# Shaping a nanobody against a PqqD family protein

The target is a PqqD family protein from the Terrabacteria group, possibly one domain of a longer chain. The site is mainly one face of a helix near its C-terminus, where alanines, a glycine and leucines lie among charged residues, together with a neighbouring loop.

Target sequence: MRIKQGFVMRDVAGQAVVIATGDASRDFHGMVKLNQTAAVVWHGVEEGLDVKAIAERLVAEYDVEAGRALADVGALLARMREQGFVED

Starting nanobody: DVQLVESGGGLVQAGGSLRLSCAASGFLLSTDALYWGRQAPGKGREWVSFIVQALGETAYASSVKGRFTISRDNAKNTLYLQMNNLKPEDTALYYCAKISVSPNLVPDYSWGQGTQVTVSS

Folding the sequences together gives this model.
């Protein structure tokens, strides 16, 4: 699983945002603001981490239970796929 | 509208077993995470178990690991919790929940009304 070509995440004044570039911008307008958790998941996908590795990162950074972190990461990845941000 | 309806609770002796069901309606096939929580009298909600269908993975709170098993039947749109070797401290109102994720990738939880489990010593 990887971020689809044409989507990038940037820090704009301390806010993580996803924007479309190139051909992806033809069908996607504006930007998507990501909270801290979503930004960690996005970065993890950019780095090629799997779900478990991303969840471990959340546990380490935010002191959440591993089960909760894994459930949230799985749900976020499923949504990212549905929205066309990621590909296999 | 999303609805989650729990059933299968009741009164059981310590050491006994129950199987809880959570029937989902108002949405087709979930791509989200589903889980069970519980609330004992006078306490907040406590996480119990979850299943992430996209990953085929399950997890359990340490207090129930080895005794409870979560499963899902997608054809019946139903989530299950098999509870074995029940203890008085398992007494609680058991809720199932659905994790929905917004377009901005923010998780939001939808809860059922709950089914009472009472374990007598």
């Amino acid at each position: 699983m990887r971020i689809k070509q044409g989507f990038v995440m940037r820090d704009v004044a301390g806010q993580a945002v996803v924007i479309a570039t190139g051909d992806a911008s033809r069908d996607f307008h504006g930007m998507v603001k990501l909270n801290q958790t979503a930004a960690v998941v996005w970065h993890g996908v950019e780095e090629g981490l799997d779900v478990k590795a991303i969840a471990e990162r959340l546990v380490a950074e935010y002191d959440v239970e591993a089960g909760r972190a894994l459930a949230d990461v799985g749900a976020l990845l499923a949504r990212m796929r549905e929205q066309g941000f990621v590909e296999d | 509208d999303v609805q989650l309806v729990e059933s299968g609770g009741g009164l059981v002796q310590a050491g006994g077993s129950l199987r809880l069901s959570c029937a989902a309606s108002g949405f087709l096939l979930s791509t989200d995470a589903l889980y069970w929580g519980r609330q004992a009298p006078g306490k907040g909600r406590e996480w119990v178990s979850f299943i992430v269908q996209a990953l085929g993975e399950t997890a359990y709170a340490s207090s129930v690991k080895g005794r409870f098993t979560i499963s899902r039947d997608n054809a019946k749109n139903t989530l299950y919790l098999q509870m074995n070797n029940l203890k008085p401290e398992d007494t609680a109102l058991y809720y199932c929940a659905k994790i929905s994720v917004s377009p901005n990738l923010v998780p939001d939880y939808s809860w059922g009304q709950g089914t009472q489990v009472t374990v007598s010593s």

Nothing here is measured: all structures and effects on binding are a model's predictions. Numbering runs sequentially along each chain, without an antibody scheme. Target residues are labelled as such, and all others belong to the binder.

At the start, F50, V52 and L55 of CDR2 rest on the helix, while CDR3 reaches from target R68 to Q83 and across to target L34. Each design edits the best sequence so far, called the working design.

## The CDR3 loop and its surroundings

After S102->N, predicted binding moves downward relative to the working design. S102 only grazes target R79 and Q83, and the variant cannot be placed reliably, so contacts do not explain the loss. The serine stays.

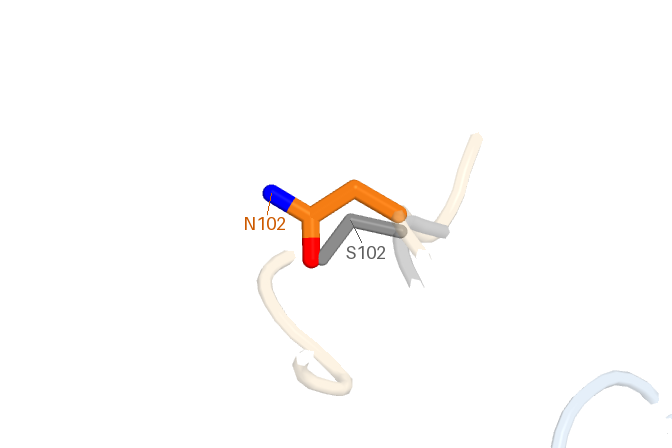
S102->N, with no target residue near enough to draw; close-ups show old side chains in gray, new ones in orange and target residues in blue. Dashes in these pictures mark polar contacts in a single prediction; some don't hold up in repeat predictions, and the text doesn't count them.

With V101->E and P107->H in place, the binder is predicted to fall far below the working design. V101 lies against target A75, L76 and R79, and P107 against target D72 and L76. The variant has no dependable pose. Polar groups may suit the surface around target L76 poorly, though neither edit can be blamed alone.

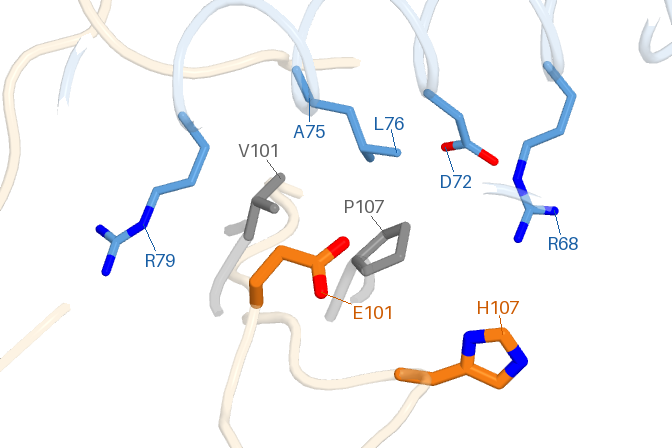
V101->E and P107->H laid onto the earlier pose, beside target R68, D72, A75, L76 and R79.

The next edit is V101->K: computed binding deteriorates. Lysine merely brushes target R79, giving up valine's packing and its backbone hydrogen bond to that residue. The bonds from P103 to target Q83 and from Y109 to target R68 also go, though Y35 gains one to the backbone of target A75. A long, positive side chain probably fits badly beside an arginine.

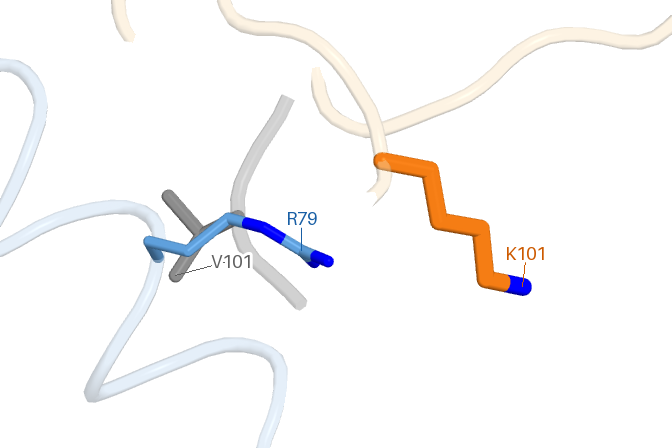
V101->K near target R79, with the old binder laid onto the new pose.

Modelled together, V101->Q and L105->W appear to impair binding severely. L105 nestles among target L34, A38, L76, R79 and M80, a largely nonpolar pocket. Tryptophan may overfill it, and glutamine may replace valine's packing poorly, but there is no trustworthy pose to show either.

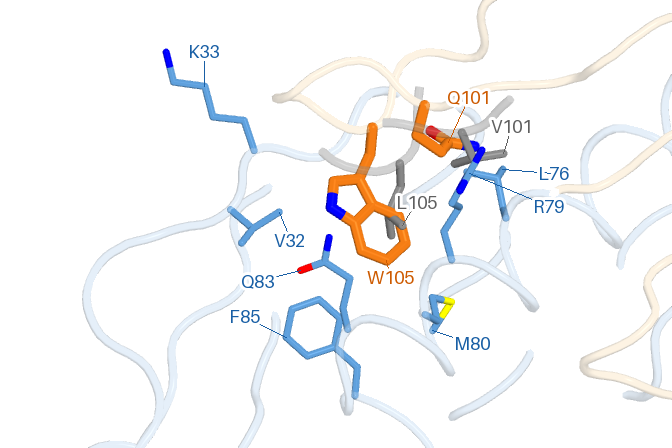
V101->Q and L105->W among target V32, K33, L76, R79, M80, Q83 and F85.

If the binder takes on F50->Y and P103->Y, its predicted engagement with the target is impaired. F50 covers target L70 and A71, while P103 leans on target R79 and bonds through its backbone to target Q83. The variant's placement is uncertain, and the two effects cannot be separated here.

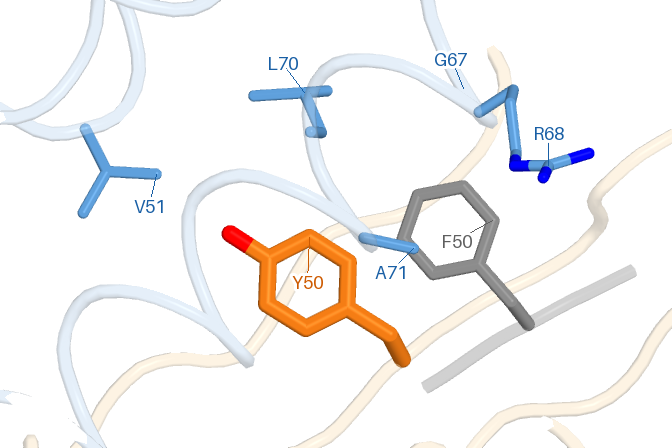
F50->Y with target V51, G67, R68, L70 and A71.

Per the model, binding after N104->D and L105->V moves sharply downward. N104 only skims target V32, K33 and L34, whereas L105 fills the pocket. The shorter valine may leave a gap, but the new charge could also matter, and no reliable pose emerges. The starting sequence is still the working design.

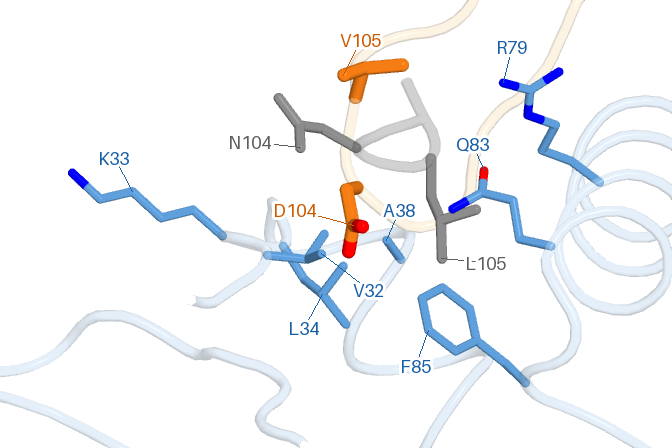
N104->D and L105->V laid onto the earlier pose, near target V32, K33, L34, A38 and R79.

## The base of CDR3

With L29->S and Y109->I in place, the binder is predicted to outperform the working design by a wide margin. Position 29, in CDR1, has no lasting target contact before or after. I109 keeps tyrosine's packing against target R68 but loses its hydrogen bonds to target R68 and D72. Elsewhere, T31 gains target A78 and E82, and L105 trades target A38 for target F85.

The binder may settle better along the helix, although neither edit can take sole credit. Fewer hydrogen bonds need not mean weaker predicted binding. Both edits are carried forward.

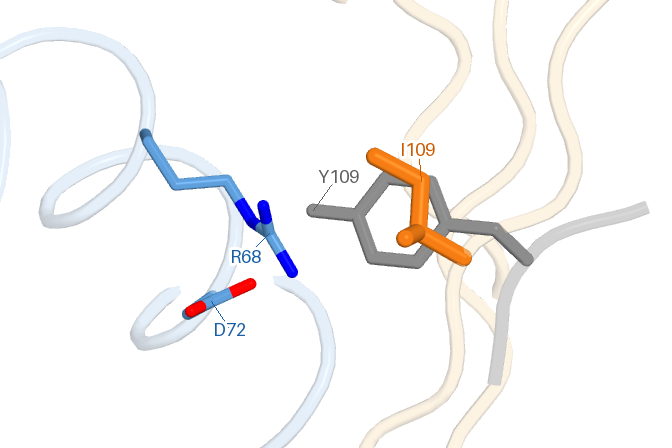
Y109->I beside target R68 and D72.

The next edit is P107->L: computed binding improves. In the working design, proline packs against only target L76, while leucine reaches target D72 as well. Y35 gains contact with target R68 and P103 with target R79, though I99 loses target A71. The longer nonpolar side chain probably covers the helix more fully. L107 joins the working design.

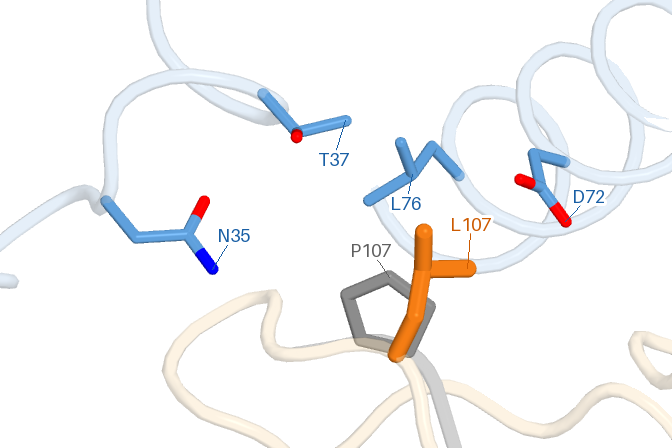
P107->L with target N35, T37, D72 and L76.

The pair P103->E and L107->P appears, in the model, to impair binding. E103 keeps the backbone bond to target Q83 but no longer rests on target R79, despite their opposite charges. P107 gives up target D72 and L76 and only grazes target N35. Lost packing is a plausible cause, and neither edit is kept.

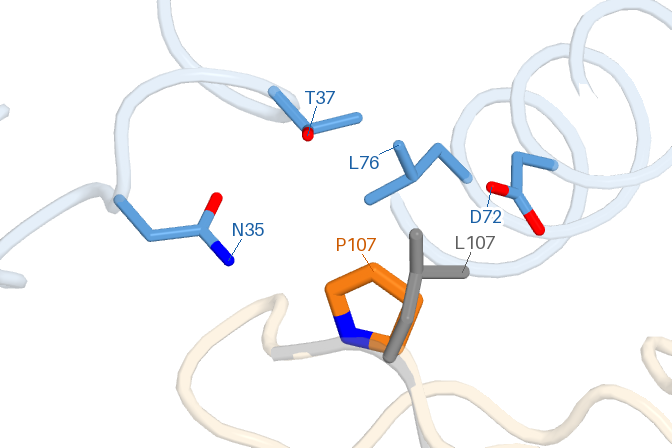
L107->P with target N35, T37, D72 and L76.

## The loops along the helix face

If the binder takes on L55->Y, its engagement is expected to weaken. Leucine sits over target G74 and A78, small residues that allow a close approach to the helix. Tyrosine instead reaches target M1, V51, L77 and R81. Touching more residues apparently does not make up for leaving that close fit, so L55 stays.

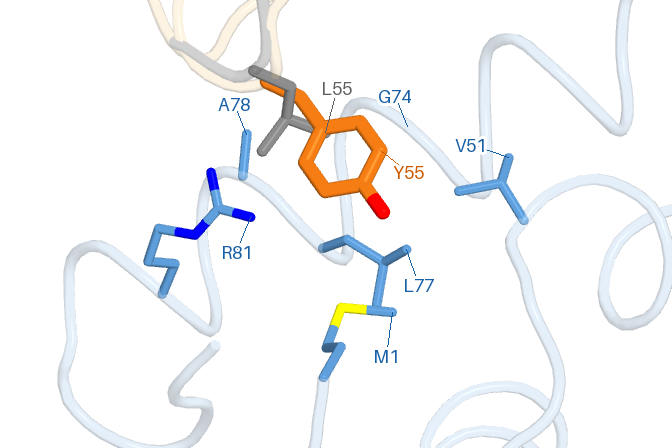
L55->Y among target M1, V51, G74, L77, A78 and R81.

After P103->I and L107->P, predicted binding moves downward. I103 retains the backbone bond to target Q83 but loses target R79, and P107 holds target L76 without target D72. Y35 and framework residue W47 also lose hydrogen bonds to target E65. Both designs that restore P107 fare worse, consistent with leucine's advantage when introduced alone.

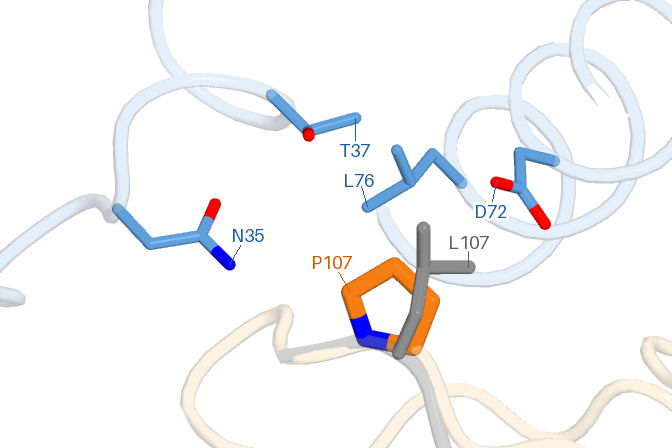
L107->P beside target N35, T37, D72 and L76.

With L55->W and I99->L in place, the binder is predicted to do far worse than the working design. L55 lies on target G74 and A78, while I99 only brushes target R68, A71, D72 and A75. The variant cannot be positioned with confidence, so crowding at 55 and a reshaped CDR3 remain conjectures.

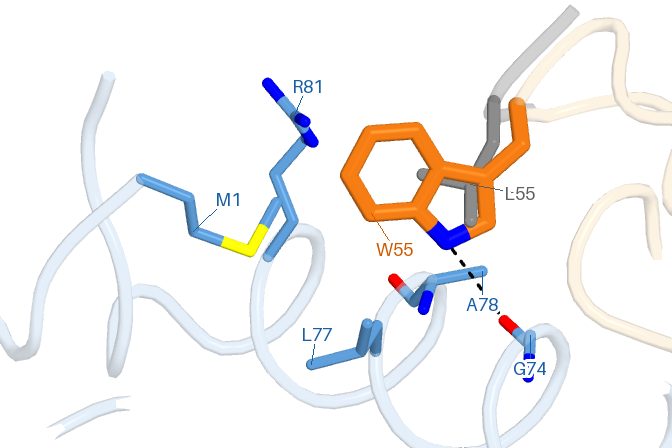
L55->W with target M1, G74, L77, A78 and R81.

Next come T31->H and V101->G: computed binding deteriorates greatly. Histidine keeps threonine's contacts with target A78 and E82. Glycine keeps the backbone bond to target R79 but loses all packing against target A75, L76 and R79, and P103 also slips off that arginine. The missing valine side chain is the likelier cause, though it is not isolated.

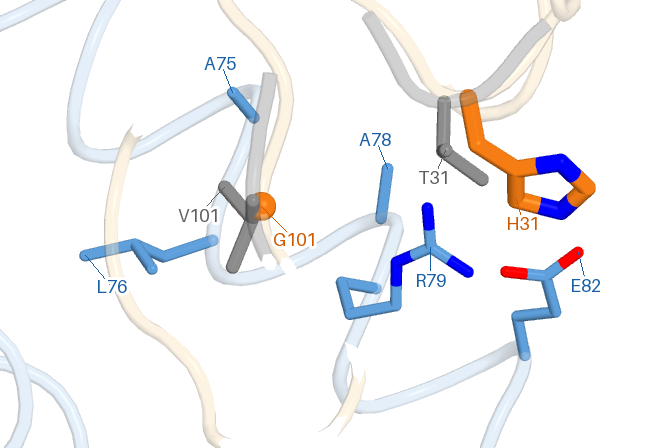
T31->H and V101->G with target A75, L76, A78, R79 and E82.

Modelled alone, L55->W appears to impair binding. Tryptophan retains target G74 and A78, adds target M1, L77 and R81, and hydrogen-bonds to the backbone of target G74. However, A54 loses its backbone bond to target R81. As with tyrosine, a large ring may disturb the seating of CDR2. The steeper fall when I99->L accompanies it suggests that edit adds a cost. The working design is unchanged.

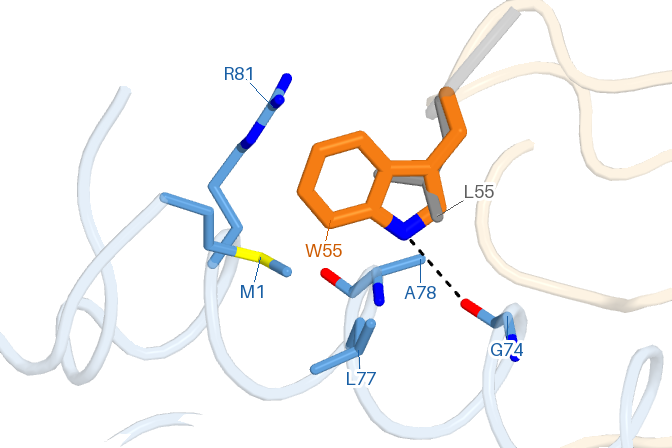
L55->W among target M1, G74, L77, A78 and R81.

## The CDR3 tip and the start of CDR2

If the binder takes on P103->A, its predicted engagement is preserved. Alanine loses the packing against target R79 but keeps the backbone bond to target Q83, so the proline ring seems dispensable. With no clear gain, the working design retains P103.

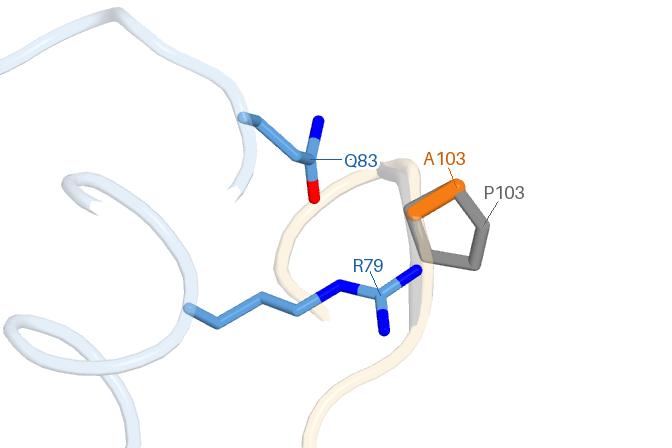
P103->A beside target R79 and Q83.

Per the model, binding after F50->T and N104->D moves downward. Threonine touches target A71 but no longer target L70, and Y35 and W47 lose their hydrogen bonds to target E65. D104, like asparagine, only skims target V32 and K33. The contacts point toward the lost ring, without excluding the added charge.

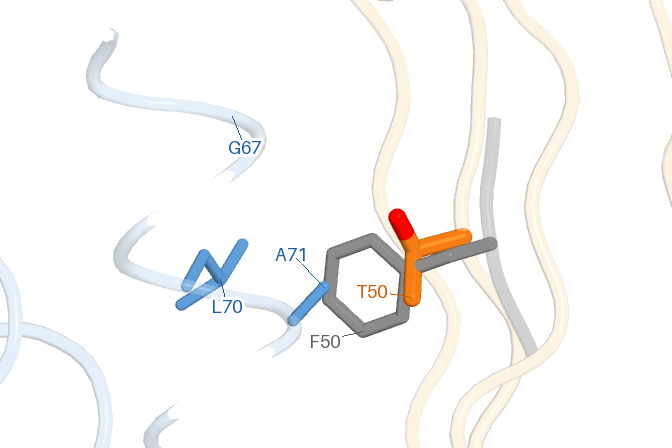
F50->T with target G67, L70 and A71.

With F50->Y in place, the binder is predicted to match the working design. Either ring covers target L70 and A71, and F50 stays. This tolerance casts suspicion on P103->Y in the earlier pairing, although that design had a different background.

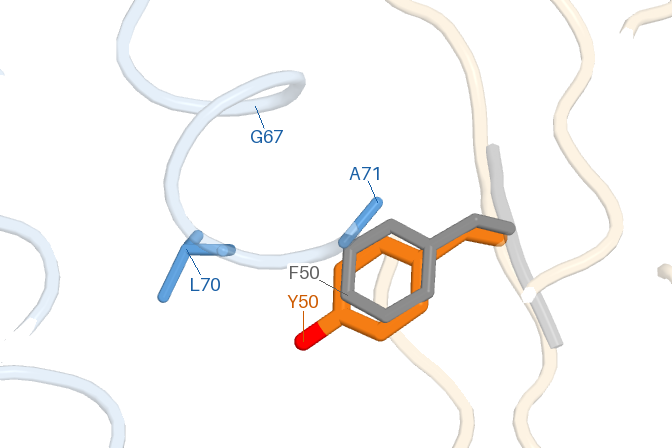
F50->Y with target G67, L70 and A71.

Next come S102->K and L105->P: computed binding deteriorates greatly. S102 lies at the fringe of target R79 and Q83, while L105 presses against target L34, R79 and M80. No dependable pose results. Proline could vacate the pocket and bend the loop, and lysine could repel target R79.

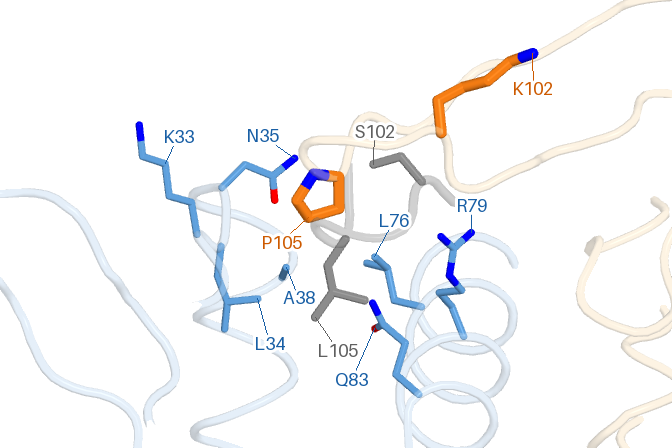
S102->K and L105->P among target K33, L34, N35, A38, L76, R79 and Q83.

Modelled together, P103->A and V106->T appear to leave binding unaffected. A103 again keeps the backbone bond to target Q83, and T106, like valine, only brushes target N35. A polar group of similar shape seems acceptable at this edge. Neither edit is carried forward.

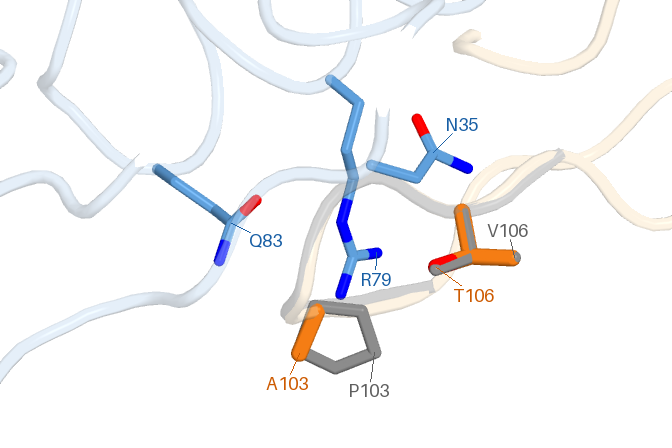
P103->A and V106->T near target N35, R79 and Q83.

## The whole interface

The best design carries L29->S, P107->L and Y109->I. It is predicted to bind far better than the start, and its interface is modelled with confidence.

Final sequence: DVQLVESGGGLVQAGGSLRLSCAASGFLSSTDALYWGRQAPGKGREWVSFIVQALGETAYASSVKGRFTISRDNAKNTLYLQMNNLKPEDTALYYCAKISVSPNLVLDISWGQGTQVTVSS

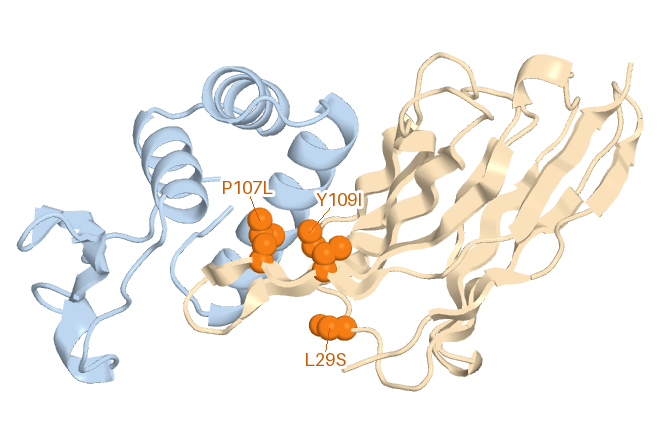
The final complex, with the target in pale blue, the binder in pale orange and side chains that differ from the start as orange spheres.

The predictions favor a binder that lays medium-sized nonpolar side chains along the target helix. In CDR3, these are V101 on target A75, L76 and R79, L105 among target L34, R79 and M80, L107 on target D72 and L76, and I109 on target R68. The evidence for V101 and L107 includes single edits, while that for L105 and I109 comes only from pairs.

In CDR2, they favor an aromatic ring at 50 over target L70 and A71, and leucine at 55 over target G74 and A78. T31 extends the contact to target E82. Around this core, Y35 and the W47 backbone bond to target E65, and the backbones of A54, V101 and P103 bond to target R81, R79 and Q83, respectively.

The predictions tolerate tyrosine at 50, alanine at 103 and, alongside that alanine, threonine at 106. They disfavor large rings at 55, lysine at 101, asparagine at 102 and proline at 107, and every design that replaces V101 or L105 fares worse. On this surface, they appear to reward a close fit more than added bulk or extra hydrogen bonds.